The target was an EAL domain-containing protein from Candidatus Bathyarchaeota archaeon.

Target sequence: MAIDLFVNGKRDSILILYDILKIASVNPVSITRVTYGANLNHSSARRYLTHLQTRGLIESVDRAEGRYYMITSKGAEAARELERILRNVGTEKAVNPFVVSKR

Starting nanobody, numbered sequentially along the chain: QVQLQESGGGLVQAGGSLRLSCAASGSVSSMNNMGWYRQAPGKQREFVAISASTGDFIAGSVKGRFTISRDNAKNTVYLQMNSLEPEDTAVYYCNVVYGYRAYWGQGTQVTVSA

Folding the sequences together gives this model.
């Protein structure tokens, strides 16, 4: 079944959640990094991060310069399963530009 | 394929210190995020510390008592635990997230007696 993952020209929420999980899988990230990396405004990023945290897919830790969000093991598994699903339905391709490659 | 081996756990009196080690082997040449979680009996597994390229992150409950360090040449992360309290008693698990996969060691028991 082909799924249109854009509603009214916008990313579906599942794609946004996936993008955030991918960003957080590289390193712990601030909300500012999420807004920039996932192309979200601050209030939207806060809502998505809160949702992910409630589901146990990310967790927060505070530093002197502010709050950071880390992917959990459950979050990493969810990101992997989402990537597999998106690839199998033919809607998501290739490397996320915010994923840092290691040599 | 990543394999993690923890060591350094044991029995220690309150106020004492332990140093945990976690060596990673297999298909890893560098790891951005290696860290530690712990699980006490009857409780959920909780975050302790992580060494990432953006810096070290320590859970508030152990900040100032635990530090994390890393030897990239050995693919090994260390958790230095000072001023141990009975509430630190748990199985400590090494964890790495790499390529959207979470890898876990088998755990090492830390027991802090009053």
């Amino acid at each position: 079944m082909a799924i249109d993952l854009f509603v009214n020209g916008k990313r579906d929420s599942i794609l946004i959640l996936y993008d955030i999980l991918k960003i957080a899988s590289v390193n712990p990230v601030s909300i500012t990094r999420v807004t920039y990396g996932a192309n979200l405004n601050h209030s939207s990023a806060r809502r998505y991060l809160t949702h992910l945290q409630t589901r146990g897919l990310i967790e927060s830790v505070d530093r002197a310069e502010g709050r950071y969000y880390m992917i959990t093991s459950k979050g990493a598994e969810a990101a992997r399963e989402l990537e597999r699903i998106l690839r199998n339905v033919g809607t998501e391709k290739a490397v996320n530009p915010f994923v840092v490659s290691k040599r | 394929q990543v394999q993690l081996q923890e060591s350094g756990g044991g029995l220690v009196q309150a106020g004492g210190s332990l140093r945990l080690s976690c060596a990673a082997s297999g298909s890893v040449s560098s790891m951005n995020n290696m860290g530690w979680y712990r699980q006490a009996p009857g409780k959920q597994r909780e975050f302790v510390a992580i060494s990432a390229s953006t810096g070290d992150f320590i859970a508030g409950s152990v900040k100032g008592r635990f530090t994390i360090s890393r030897d990239n040449a050995k693919n090994t992360v260390y958790l230095q635990m000072n001023s141990l309290e009975p509430e630190d008693t748990a199985v400590y698990y090494c964890n790495v997230v790499y390529g959207y996969r979470a890898y876990w060691g088998q755990g090492t028991q830390v027991t802090v007696s009053a």

Every structure and binding outcome here was predicted by computation, and none was measured.

## Mutant 1

We begin with p.Val97Thr/p.Tyr100Arg, which was predicted to diminish binding sharply. In the binder's CDR3, Val97 had rested on target Ile71, and Tyr100 against the target's helical residues Lys22, Ser25, Arg80 and Glu83. The mutant could not be placed reliably. Plausibly, a positive charge fitted poorly near that lysine and arginine, or polar threonine made a poor partner for isoleucine.

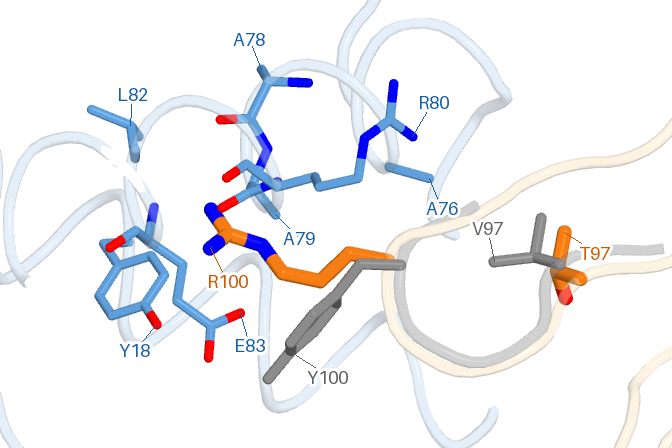
Replacements p.Val97Thr/p.Tyr100Arg are overlaid on the earlier pose, with old side chains gray, new ones orange, and target residues, including Tyr18, Arg80 and Glu83, blue. These views use one predicted model apiece and draw its polar contacts as dashes; the text counts only contacts that most of the models share.

## Mutant 2

With p.Asp56Ser/p.Val97Ile, predicted binding was stronger, and this became the running best. Binder Ile97, one carbon larger than valine, kept target Ile71 and also reached Ala76. In CDR2, position 56 only grazed target Arg63 before and after. Fuller hydrophobic packing seemed a reasonable explanation, although the two replacements were never separated.

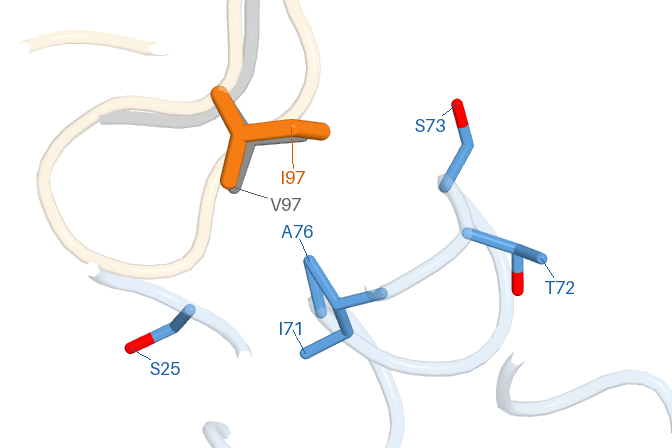
Here p.Val97Ile is shown with target Ile71, Ser73 and Ala76.

## Mutant 3

Next came p.Thr54Ala/p.Ala102Asp, predicted to be severely damaging. Binder Thr54 had made a backbone hydrogen bond to target Arg63, and binder Ala102 had sat against target Ser73. No dependable complex emerged, so we can only suspect the cost of trimming the threonine or of pressing a carboxylate into the interface.

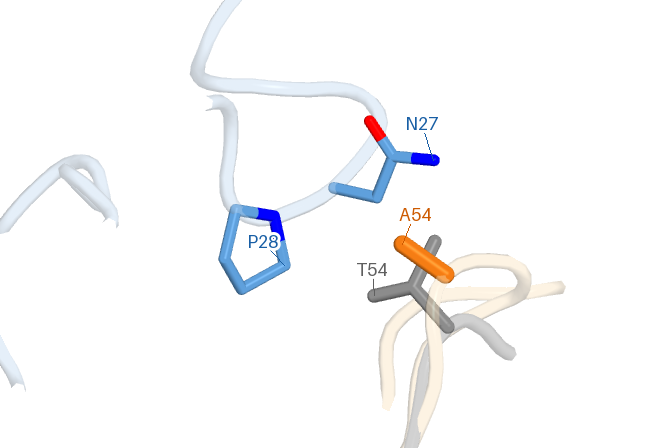
The p.Thr54Ala replacement appears beside target Asn27 and Pro28.

## Mutant 4

For p.Phe57Met/p.Tyr100Phe, predicted binding was far weaker. In CDR2, Met57 met the same target residues as Phe57 had: Pro28, Val61, Arg63 and Tyr68. Binder Phe100 likewise kept the tyrosine's neighbours. The contacts did not explain the drop, though a flexible methionine might have filled that patch less well than a flat ring.

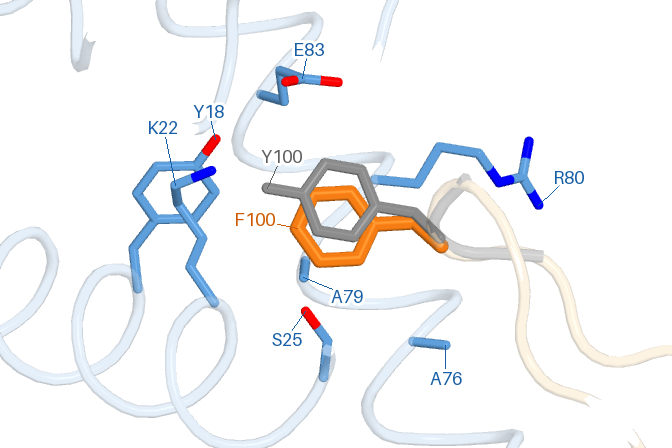
Target Lys22, Ser25, Arg80 and Glu83 are drawn around p.Tyr100Phe.

## Mutant 5

The pairing p.Tyr100Phe/p.Ala102Ser was predicted to boost binding, and both replacements were carried forward. Binder Phe100, lacking the hydroxyl, added packing against target Tyr18 and a backbone hydrogen bond to Arg80. Binder Ser102 stayed against target Ser73 and now hydrogen-bonded to it, which alanine's methyl group could not do. Since Phe100 appeared in the previous mutant too, suspicion for that loss fell on Met57.

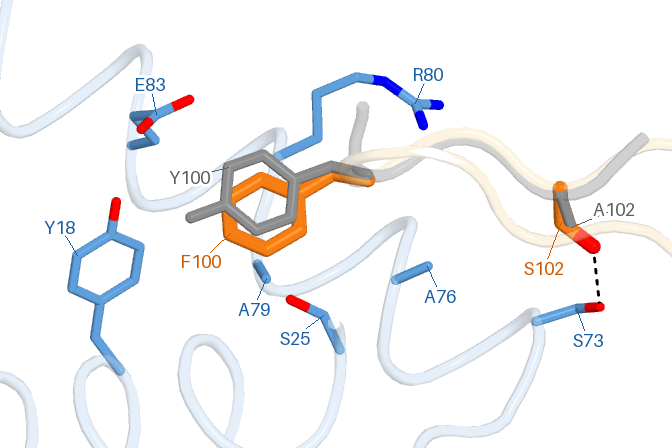
Both sites of p.Tyr100Phe/p.Ala102Ser appear with target Tyr18, Ser73 and Arg80.

## Mutant 6

The replacements p.Asn32Ser/p.Ile58Tyr were predicted to be advantageous and joined the running best. In CDR1, Asn32 had brushed target Val26, whereas Ser32 had no consistent partner. In CDR2, position 58 stayed at the fringe of target Val61. Such marginal contacts left the gain unexplained.

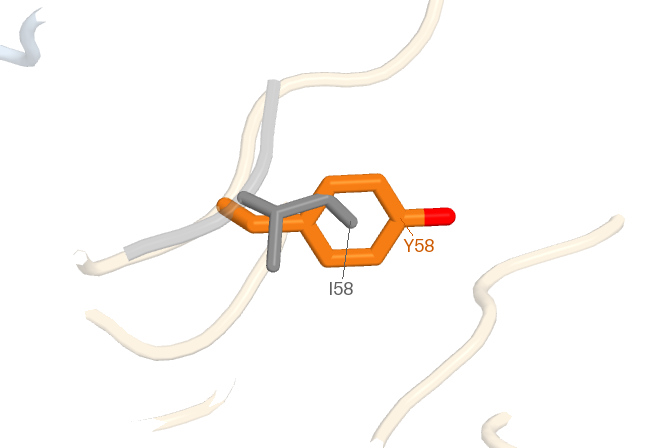
This view shows p.Ile58Tyr, with no target residue near enough to draw.

## Mutant 7

With p.Ile50Val/p.Ile97Pro, predicted binding became much weaker. Binder Ile50 had leaned on target Met70, but the shorter valine only skimmed it and Pro28. Binder Pro97 let go of target Ile71. Despite some new contacts elsewhere, the hydrogen bonds from binder Tyr37 to target Glu59 and from binder Ser102 to target Ser73 also vanished, suggesting that the nanobody had shifted on its site.

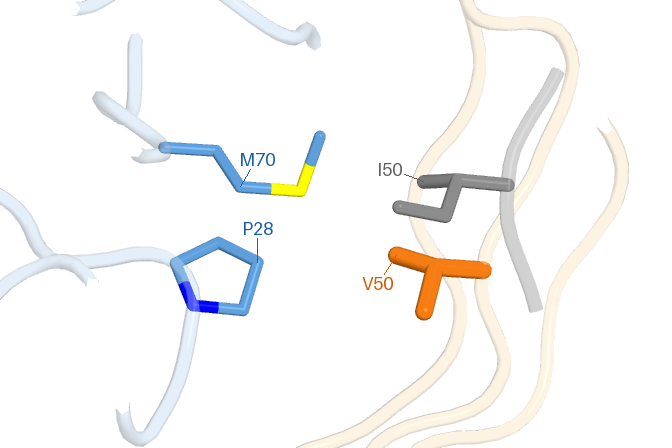
The p.Ile50Val replacement is drawn with target Pro28 and Met70.

## Mutant 8

Then came p.Phe57Arg/p.Gly99Ala, predicted to diminish binding greatly. Binder Phe57 had covered target Pro28, Val61, Arg63 and Tyr68, while binder Gly99 had scarcely reached target Ser25. The mutant's placement was uncertain. An arginine would probably be unwelcome on a largely nonpolar patch with its own positive charge, though losing glycine's flexibility could also have mattered.

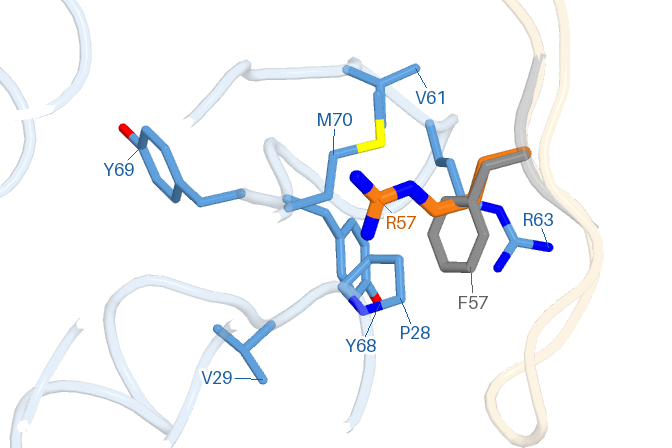
Laid onto the earlier pose, p.Phe57Arg appears with target Pro28, Val61, Arg63 and Tyr68.

## Mutant 9

The adjacent replacements p.Arg101Trp/p.Ser102Tyr were predicted to be damaging. Binder Trp101 settled against target Arg80, which the arginine had only grazed. Binder Tyr102 spread over target Ile71, Thr72 and Ser73, trading the Ser73 hydrogen bond for one to Ile71's backbone. But binder Ile97 lost target Ile71, and framework Trp104 lost target Ser73. The bulky rings apparently gained their contacts at their neighbours' expense.

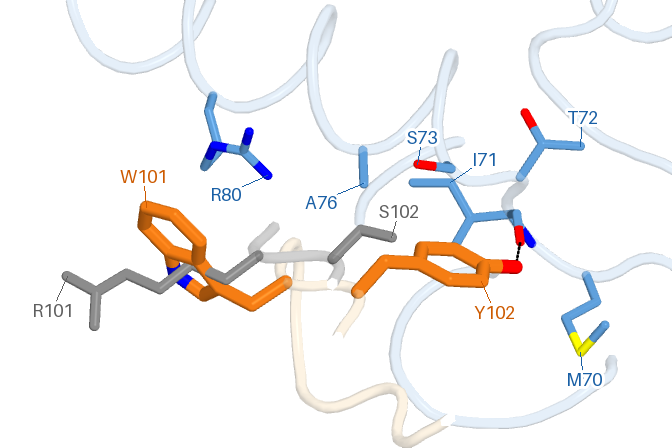
Target Ile71, Thr72, Ser73 and Arg80 accompany p.Arg101Trp/p.Ser102Tyr.

## Mutant 10

For p.Ile50Gly/p.Gly99Asn, the prediction was much weaker binding. Glycine removed the binder side chain that had covered target Met70, while asparagine added bulk near target Ser25. Without a trustworthy model of the complex, a hydrophobic gap and a strained CDR3 both remained possible causes.

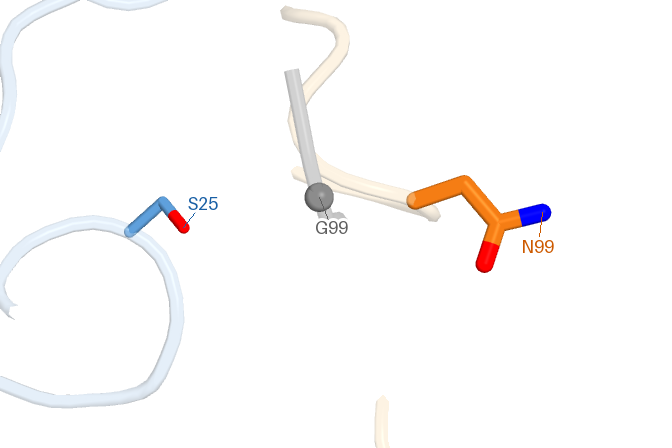
Here p.Gly99Asn is superimposed on the earlier pose beside target Ser25.

## Mutant 11

The combination p.Thr54Val/p.Ile97Leu was predicted to be tolerated, with binding about unchanged, and was not adopted. Binder Val54 stayed against target Asn27 and added a backbone hydrogen bond to it. Binder Leu97 kept target Ile71 and reached Ser25. Each new side chain was about the size of the old, which probably preserved the fit.

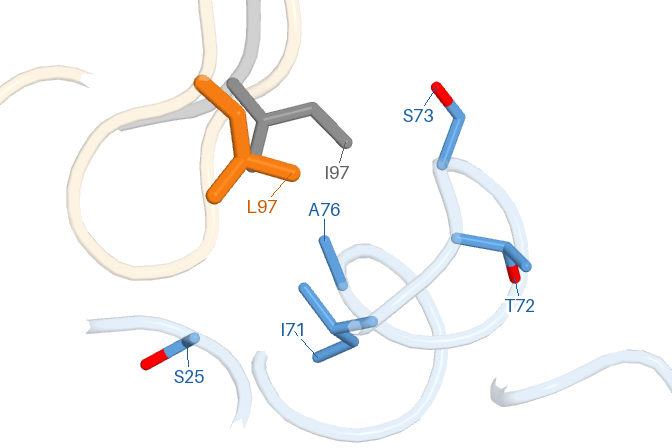
The p.Ile97Leu replacement is shown among target Ser25, Ile71 and Ala76.

## Mutant 12

Introducing p.Asn33Trp/p.Gly99Tyr was predicted to be highly damaging. In CDR1, Asn33 had made only glancing contacts, whereas Trp33 lay across target Ala24 through Pro28, plus Met70 and Ile71, and hydrogen-bonded to Val26's backbone. Binder Tyr99 gained a hydrogen bond to target Glu83. Notice, though, that binder Ile97 lost target Ile71. As in mutant 9, large rings may have crowded out existing packing.

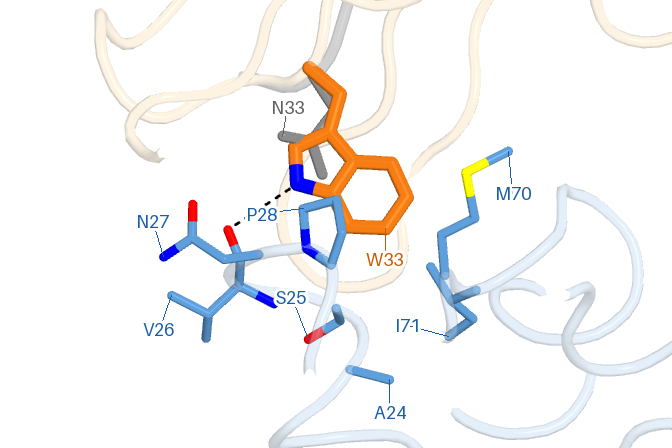
Target Ala24 through Pro28, Met70 and Ile71 are drawn around p.Asn33Trp.

## Mutant 13

After p.Phe57Ile/p.Arg101Lys, predicted binding was far weaker, and no convincing bound arrangement was found. Binder Arg101 had hardly met target Arg80, and lysine kept its charge. The likelier cause was therefore position 57, where branched isoleucine might not have matched a ring's fit against target Pro28 and Tyr68.

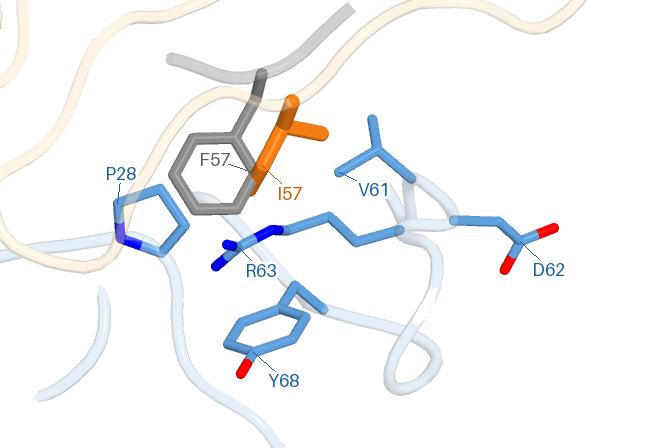
This close-up shows p.Phe57Ile with target Pro28, Val61, Arg63 and Tyr68.

## Mutant 14

The mutant p.Met31Lys/p.Ser102Asn was predicted to diminish binding. In CDR1, position 31 remained at the edge of target Val26. Binder Asn102 preserved both the packing and the hydrogen bond with target Ser73, but binder Phe100 lost its backbone hydrogen bond to target Arg80. Perhaps the larger amide nudged the loop.

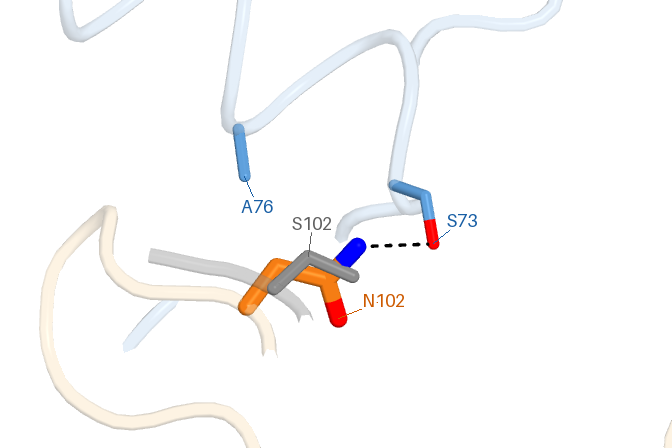
The p.Ser102Asn replacement appears next to target Ser73 and Ala76.

## Mutant 15

With p.Ile97Lys/p.Ser102Asn, predicted binding was weaker than for the running best. Binder Lys97 still lay on target Ile71, and binder Asn102 still bonded to target Ser73, so no lost contact accounted for it. Burying a charge beside isoleucine could have been costly, as could the asparagine shared with the previous mutant.

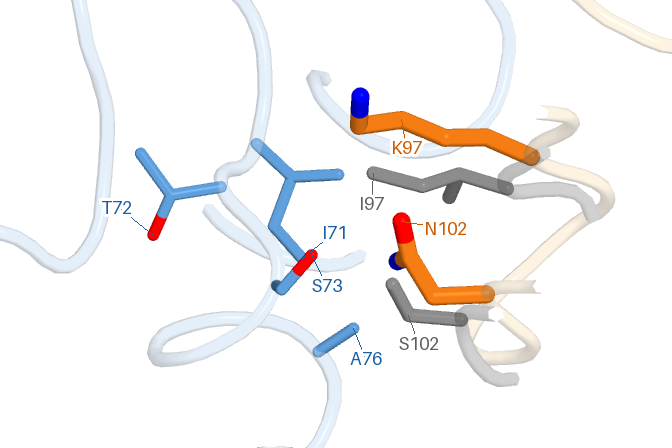
Target Ile71, Thr72, Ser73 and Ala76 are shown with p.Ile97Lys/p.Ser102Asn.

## Mutant 16

The pair p.Ser53Val/p.Phe100Tyr was predicted to be damaging. In CDR2, Ser53 had hydrogen-bonded to target Asn27, but valine, with no hydroxyl, made no lasting contact. Restoring tyrosine at binder position 100 gave up target Tyr18 and Lys22, along with the backbone bond to Arg80. Either set of losses could have been responsible.

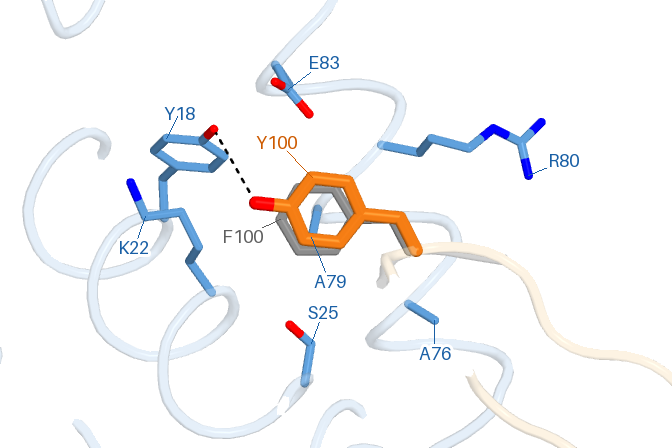
Here p.Phe100Tyr appears among target Tyr18, Lys22, Arg80 and Glu83.

## Mutant 17

For p.Thr54Val/p.Ile97Pro, predicted binding was much weaker. Binder Val54 held on to target Asn27, but Pro97 lost target Ile71. As in mutant 7, binder Tyr37 and Ser102 lost their hydrogen bonds to the target. Mutant 11 differed only in having leucine at 97 and was tolerated, so here we can single out proline. Its constrained backbone and missing amide hydrogen probably distorted the base of CDR3.

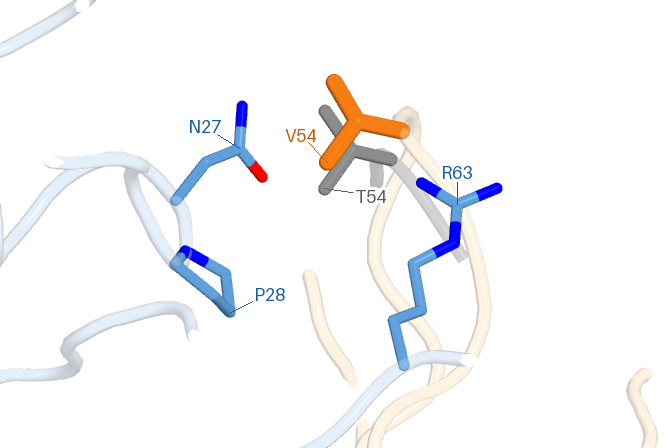
The p.Thr54Val replacement is drawn with target Asn27, Pro28 and Arg63.

## Mutant 18

The replacements p.Asn33His/p.Ala52His were predicted to diminish binding severely. Binder His33 pressed on target Ser25, which asparagine had only brushed. Binder His52 kept alanine's contact with target Pro28, added Asn27 and hydrogen-bonded to Val26's backbone. Yet binder Tyr37 and Phe100 lost their hydrogen bonds to target Glu59 and Arg80, respectively, as though the larger side chains had wedged the surfaces apart.

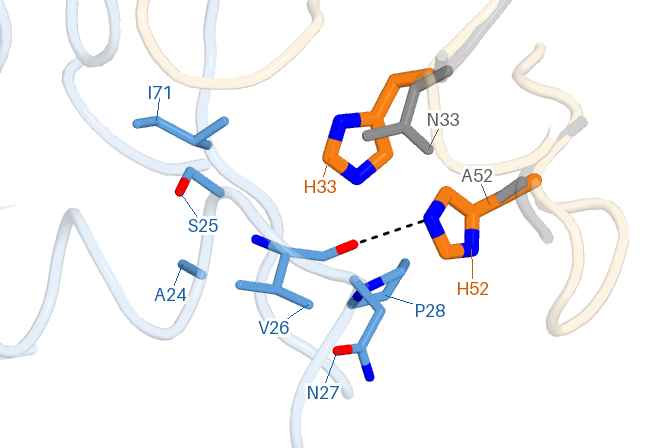
Both sites of p.Asn33His/p.Ala52His appear with target Ser25, Val26, Asn27 and Pro28.

## What the predictions favored

The overall best was mutant 6, carrying p.Asn32Ser/p.Asp56Ser/p.Ile58Tyr/p.Val97Ile/p.Tyr100Phe/p.Ala102Ser. Its predicted binding was far stronger than the starting nanobody's, though its interface was modelled with only moderate confidence.

Its sequence was: QVQLQESGGGLVQAGGSLRLSCAASGSVSSMSNMGWYRQAPGKQREFVAISASTGSFYAGSVKGRFTISRDNAKNTVYLQMNSLEPEDTAVYYCNVIYGFRSYWGQGTQVTVSA

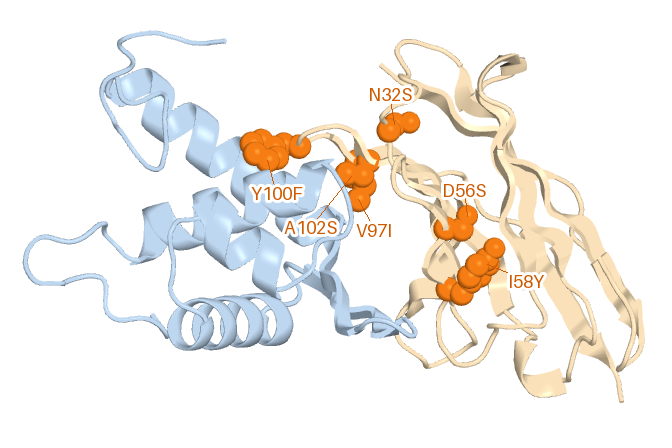
The whole final complex is shown with the target pale blue, the binder pale orange, and side chains that differ from the start as orange spheres.

So what did this target want? The predictions favored two aromatic anchors on the binder. One was Phe57, over target Pro28, Val61, Arg63 and Tyr68. The other was Phe100, against the helical surface around target Tyr18, Lys22 and Arg80, where it seemed preferable to tyrosine. They also favored isoleucine or leucine at binder position 97 for target Ile71, and retaining Ile50 for target Met70.

Around these, small binder residues appeared to fit best: Ala52 against target Pro28, with Ser53 and Ser102 hydrogen-bonding to target Asn27 and Ser73. The framework, never varied, supplied Tyr37 for target Glu59, Phe47 for target Val61 and Met70, and Trp104 for target Ser73.

Because replacements came in pairs, most of these preferences remained inferences. The clearest thing to avoid was proline at binder position 97. The predictions also went against mutants that put a polar or charged residue there, removed the ring at 57, shortened Ile50, replaced Gly99, or placed bulky side chains at 33, 52 or 102. Above all, they favored preserving the existing fit over adding contacts that displaced it.